User: How does this 86-residue minibinder sit on its target, an HMA domain-containing protein from Flavobacteriales?

Target: MRYLFILLFFTTSLSFAFQKEDPKVINSSFVVSGVCEMCKTRIEKGTLKINGVKYANWDINSNNLSVIYNSRKIKLDSIKKNIAALGHDTDKFKAKDEIYNSLPECCFYKTNTPH

Starting design: DELEEELREAMEELYEEFARTTFKYKGDLPTEEELLEDFEAFMNFKMEEIVRQVGGRRERRRARRLLRRMYRYYKRRFRREVRRRA

The two are predicted to dock like this:
């Protein structure tokens, strides 16, 4: 009886050892500044290239970016920093002026209205 | 009947959205295993959102059953598309 209990415990432990643990998959949303379809492409494509990001959708009207990501591979702040490096302000990290000024003129979200 | 048709339309839209972003924006595709994990994560979140919008305990239970069946079809469809592109 004790050996069967131990065997069940070992079998369960071996299953955990051979199975990849469920990644901590997070669905999160935050504001990313942008005004046009070119912004949408840049933001979504750039975010999806980040290792650990599974899905990204940026809404032009609300400026809301929805992301699904593996928090064991990438942290939310790192996602935001990567987006700022593309030239798009987030709620926490801002694009460097040099990078922002290199964007296409239609993407100058600090001076243009959404369109 | 009407619920099933609405769920099928919603699932088709979800599939097309995920496939568009995955196959259009990701440069070098991840492994089949990684792509299937991404698909599963996306669909699990979205199917739960759909169920929450269904009123009534019996209808939500029926919706979950229908969505699980539809998910198996869309997972096979996605796996086939991944392999076709490999």
């Amino acid at each position: 009886m004790r050996y069967l209990f131990i065997l069940l415990f070992f079998t369960t432990s071996l299953s955990f050892a051979f199975q990849k643990e469920d990644p901590k998959v997070i669905n999160s949303s935050f504001v990313v500044s942008g005004v046009c379809e070119m912004c949408k492409t840049r933001i979504e494509k750039g975010t999806l290239k980040i290792n650990g990001v599974k899905y990204a959708n940026w809404d032009i009207n609300s400026n809301n970016l929805s992301v699904i990501y593996n928090s064991r591979k990438i942290k939310l702040d790192s996602i935001k920093k990567n987006i700022a490096a593309l030239g798009h302000d987030t709620d926490k990290f801002k694009a460097k002026d040099e990078i922002y000024n290199s964007l296409p003129e239609c993407c100058f979200y600090k001076t243009n209205t959404p369109h | 009947d009407e619920l099933e048709e609405e769920l099928r339309e919603a699932m088709e839209e979800l599939y097309e959205e995920f496939a568009r972003t995955t196959f259009k924006y990701k440069g070098d595709l991840p492994t089949e295993e990684e792509l299937l994990e991404d698909f599963e994560a996306f669909m699990n979140f979205k199917m739960e959102e759909i169920v929450r919008q269904v009123g009534g305990r019996r209808e939500r239970r029926r919706a979950r059953r229908l969505l699980r069946r539809m998910y198996r079809y869309y997972k096979r469809r996605f796996r086939r598309e991944v392999r076709r592109r490999a």

Reply: The structures and binding outcomes here are all computed, not measured. From the binder's first helix, E17 and F18 rest against target Y55. In the following loop, Y25 lies across target T41, E44, K45 and L48. From the second helix, D38 and A41 meet target K54, F42 touches target Y55 and I68, and F45 covers target V25, N27 and I68. Each variant is compared with the parent sequence, the best design so far.

User: Does swapping E to D at position 17 and D to L at position 38 enhance binding?

Reply: Binder E17 hydrogen-bonds to target Y55, and D38 forms a salt bridge with target K54. Predicted binding falls sharply, and no reliable pose emerges. Disrupting either polar contact could be responsible.

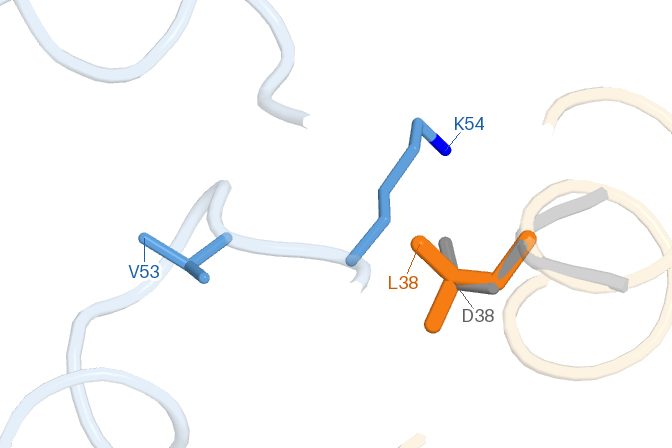
D to L at position 38 near target V53 and K54, with the old side chain gray, the new one orange and the target blue. Each close-up shows one of several predicted models, with close polar atoms joined by dashes; the discussion ignores those that don't recur across predictions.

User: Summarise the binding consequence of E to I at position 17.

Reply: This removes the glutamate that bonds to target Y55. Predicted binding is greatly reduced, with no dependable placement. Isoleucine's side chain cannot hydrogen-bond, which may matter in this parent sequence.

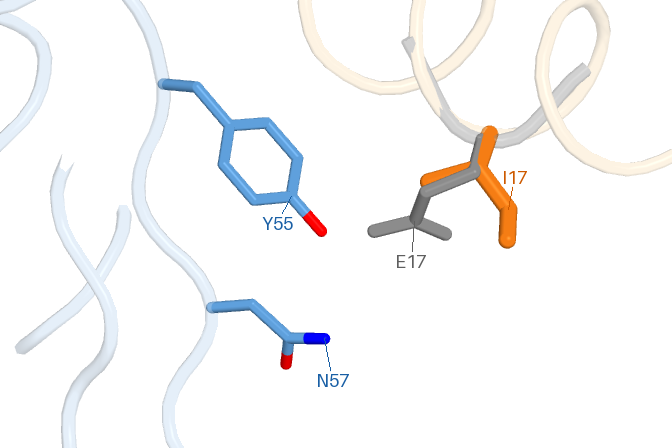
E to I at position 17, with target Y55 and N57.

User: Does Y to K at position 25 reduce the binder's hold?

Reply: The tyrosine spans the target helix from T41 to L48. Yes, the modelled hold is far weaker, and the pose becomes uncertain. Lysine lacks the broad ring, and target K45 may repel its charge.

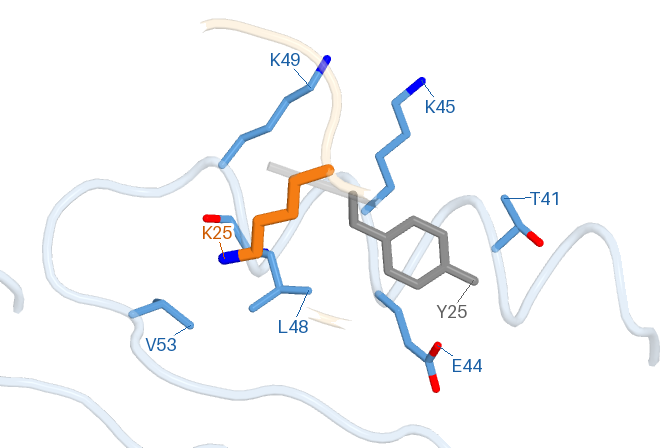
Y to K at position 25, with target T41, E44, K45 and L48.

User: Which way does affinity move with F to H at position 45 and E to Y at position 49?

Reply: Binder F45 covers target V25, N27 and I68, while E49 grazes N27. Predicted affinity moves steeply downward, without a trustworthy pose. Polar histidine may suit that largely greasy patch poorly, but the swaps cannot be separated.

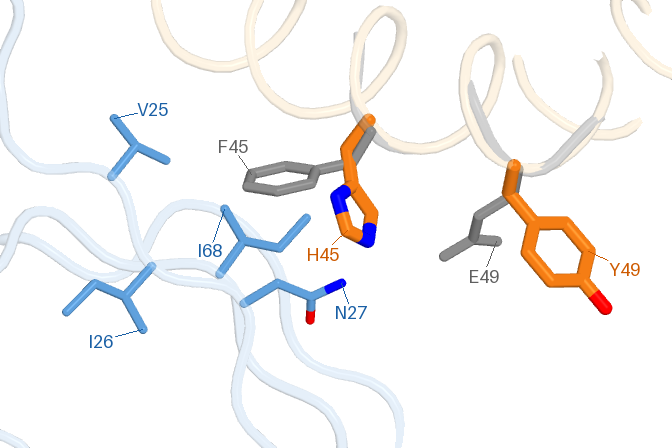
F to H at position 45 and E to Y at position 49, with target V25, N27 and I68.

User: With A to D at position 41, would the binder lose grip?

Reply: The alanine rests against target K54. Yes, the grip is expected to loosen greatly, and no clear pose remains. An acid beside lysine looks reasonable, so the contacts don't explain this.

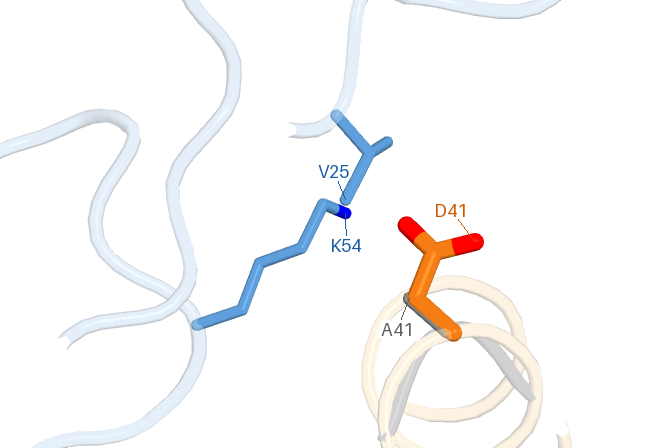
A to D at position 41, with target V25 and K54.

User: How's binding affected by F to V at position 45?

Reply: The ring lies over target V25, N27 and I68. Predicted binding improves, and this becomes the parent sequence. Valine still touches N27 and I68, while binder A41 reaches target V25 and binder E49 hydrogen-bonds to target N27. A smaller hydrophobic group probably lets the helix settle closer.

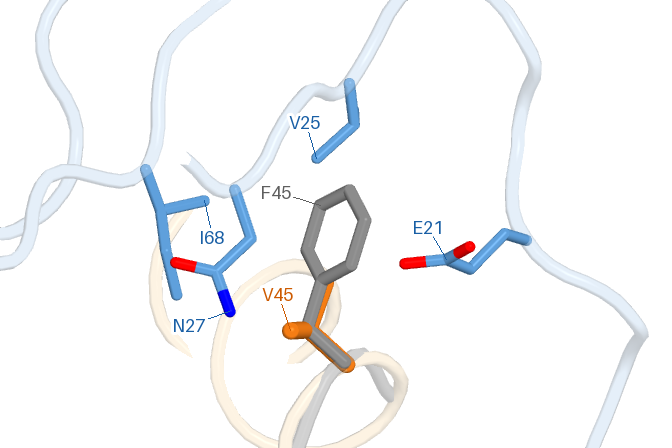
F to V at position 45, with target V25, N27 and I68.

User: Does E to V at position 48 enhance binding?

Reply: The glutamate only brushes target F18. No, predicted binding is reduced. Valine grazes target F18 and E21, and binder V51 and L67 gain contact with that same phenylalanine. The added contacts don't explain the loss, though valine's poorer fit to a helix might contribute.

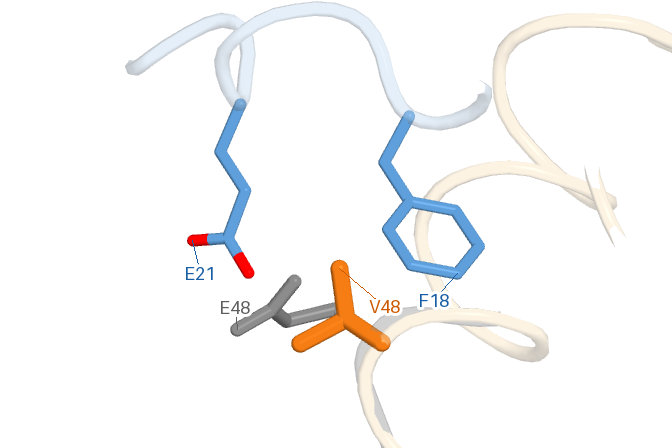
E to V at position 48, with target F18 and E21.

User: Summarise the consequence of E to Y at position 17.

Reply: Here the glutamate hydrogen-bonds to both target Y55 and N57. Computed binding is much reduced, with no reliable placement. A rigid, bulky ring may not fit where the flexible glutamate does.

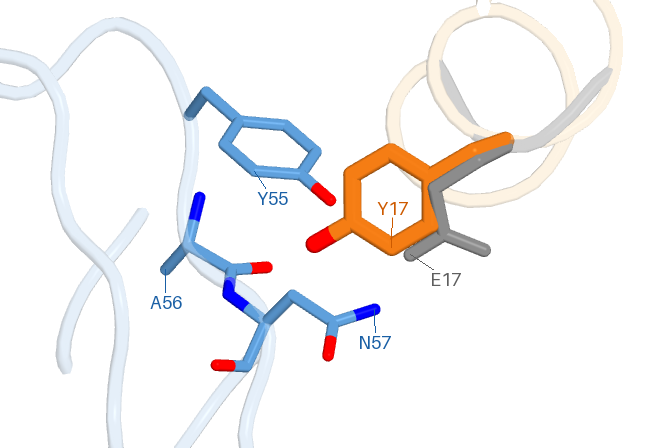
E to Y at position 17, with target Y55, A56 and N57.

User: On this parent sequence, does A to D at position 41 reduce the hold?

Reply: The alanine now touches target V25 and K54. No, the predicted hold becomes firmer, and the swap is kept. Aspartate retains both contacts and adds a salt bridge to K54, while binder E37 pairs with target K24. The same swap fares badly alongside F45, so valine there probably positions the helix to accommodate the acid.

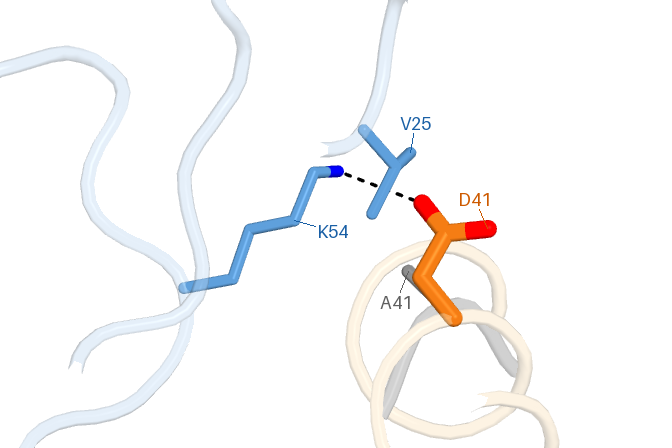
A to D at position 41, beside target V25 and K54.

User: Which way does affinity move with K to G at position 46?

Reply: The lysine lightly touches target Y55 and I68. Modelled affinity moves far downward. Glycine makes no lasting contact and the binder shifts: its R20 loses a salt bridge to target E44 and its K26 a hydrogen bond to the backbone of target V53, though other hydrogen bonds form. Glycine may destabilise the helix.

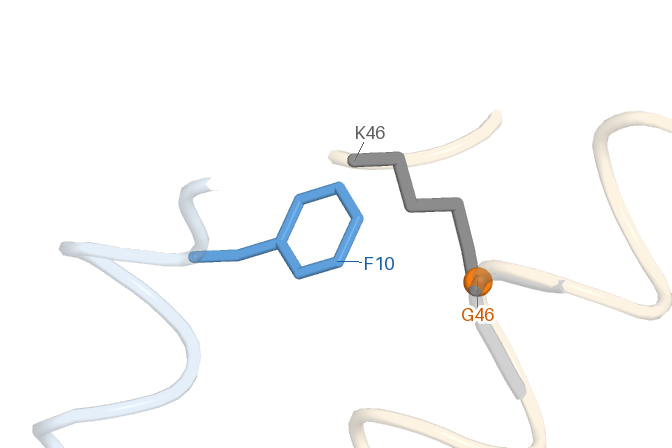
K to G at position 46, with target F10.

User: With D to T at position 41, would the binder lose grip?

Reply: The aspartate touches target V25 and pairs with K54. Yes, the predicted grip loosens drastically, leaving no credible pose. Threonine cannot make the salt bridge, and its branched shape may fit poorly.

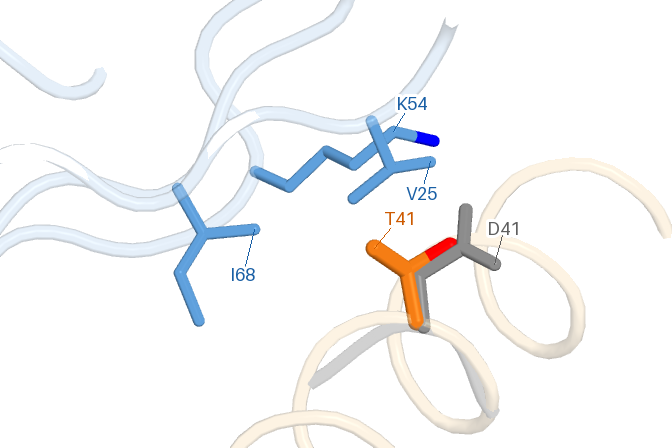
D to T at position 41, with target V25, K54 and I68.

User: How's binding affected by F to M at position 18 and D to N at position 38?

Reply: Binder F18 now only skims target K54 and Y55, while D38 forms a salt bridge with K54. The predicted effect is positive, and both swaps carry forward. Methionine skims the same residues, and asparagine touches K54 without the charge pairing. Binder E17 switches its hydrogen bond from target N57 to Y55, binder R20 leaves target E44 to bond with N57, and binder T21 meets Y55. This rearrangement may explain the gain, but neither swap can be credited alone.

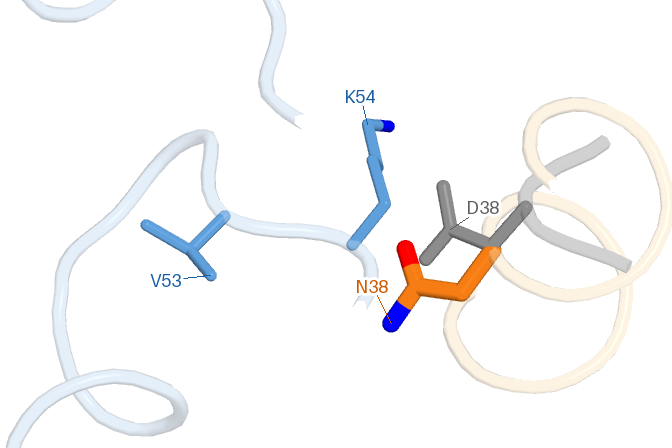
D to N at position 38, with target V53 and K54.

User: Does swapping K to Q at position 26 and I to M at position 50 enhance binding?

Reply: Neither residue consistently touches the target in this parent sequence. No, predicted binding is essentially unaltered, and the swaps are not kept. The replacements make no lasting contact either, which probably explains it.

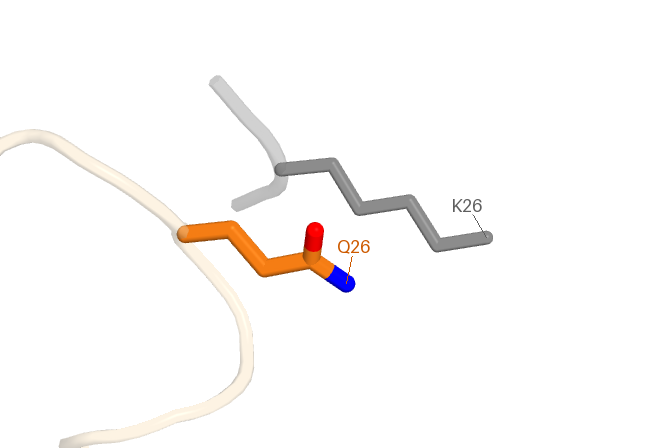
K to Q at position 26, with no target residue close enough to draw.

User: Summarise the consequence of D to M at position 28 and D to W at position 41.

Reply: These aspartates form salt bridges with target K45 and K54, respectively. Predicted binding is reduced. Methionine lies against target K45, L48 and K49, and tryptophan spreads over target K24, V25, K54, Y69 and N70, while binder V45 loses target V25. The broader packing apparently fails to repay the lost charge pairs.

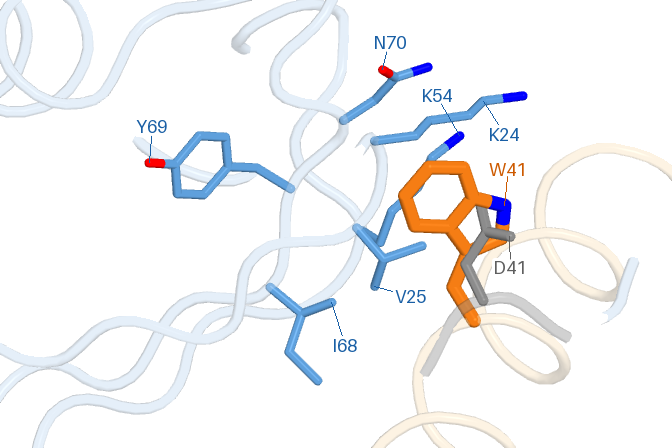
D to W at position 41, with target K24, V25, K54, Y69 and N70.

User: Do E to M at position 17 and N to S at position 44 reduce the hold?

Reply: Binder E17 bonds to target Y55, while N44 has no stable contact. No, the computed hold is about the same, and the parent sequence stays. Methionine just brushes Y55, serine stays unengaged, the pose shifts, and binder R20 loses its bond to target N57 but escapes the like charge of target K40. These changes may offset each other, so the glutamate's hydrogen bond seems dispensable here.

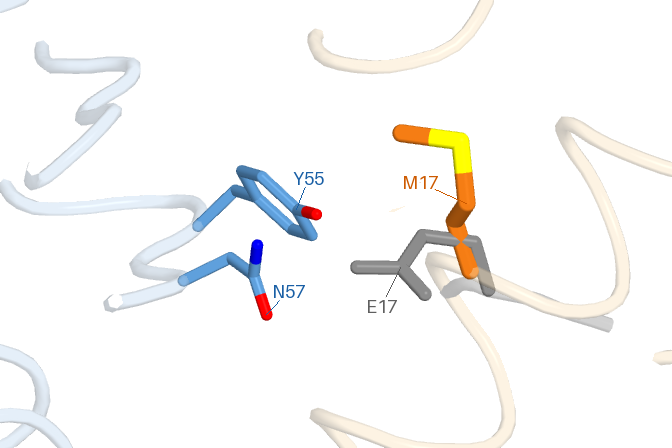
E to M at position 17, with target Y55 and N57.

User: Which way does affinity move with K to Q at position 46?

Reply: The lysine now grazes target N27 and I68. Predicted affinity moves downward. Glutamine grazes the same pair, so the contacts don't account for the drop.

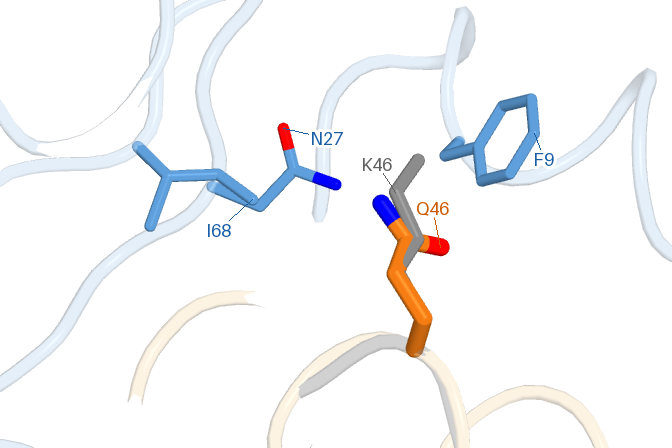
K to Q at position 46, with target F9, N27 and I68.

User: Which design comes out best, and what does this target want?

Reply: The best carries F to M at position 18, D to N at position 38, A to D at position 41 and F to V at position 45. Its predicted binding is far better than the starting design's.

Final design: DELEEELREAMEELYEEMARTTFKYKGDLPTEEELLENFEDFMNVKMEEIVRQVGGRRERRRARRLLRRMYRYYKRRFRREVRRRA

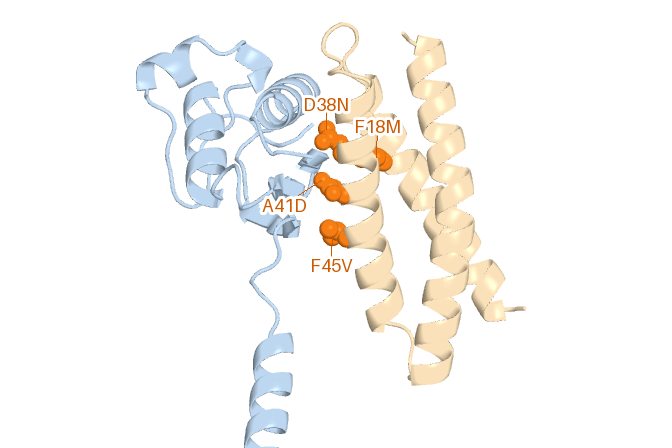
The final complex, with the target pale blue, the binder pale orange and side chains that differ from the start as orange spheres.

The predictions favor tyrosine at binder position 25, lying across the target helix and hydrogen-bonding to its E44. On the target's strands, they favor compact, hydrophobic valine at binder position 45 against V25 and I68, flanked by binder F42 on target Y55 and I68 and binder E49 bonding to target N27. Acids meet the target's lysines: binder D28 pairs with K45, and binder E37 and D41 with K54, although D41 helps only once V45 is present. Position 38 can be neutral, at least alongside M18. Position 17 suits a long, flexible side chain beside target Y55, with glutamate retained and methionine tolerated in one paired swap.

The predictions argue against isoleucine or tyrosine at binder position 17, lysine at 25, threonine at 41, glycine or glutamine at 46, valine at 48, and trading the salt bridges at 28 and 41 together for hydrophobic bulk.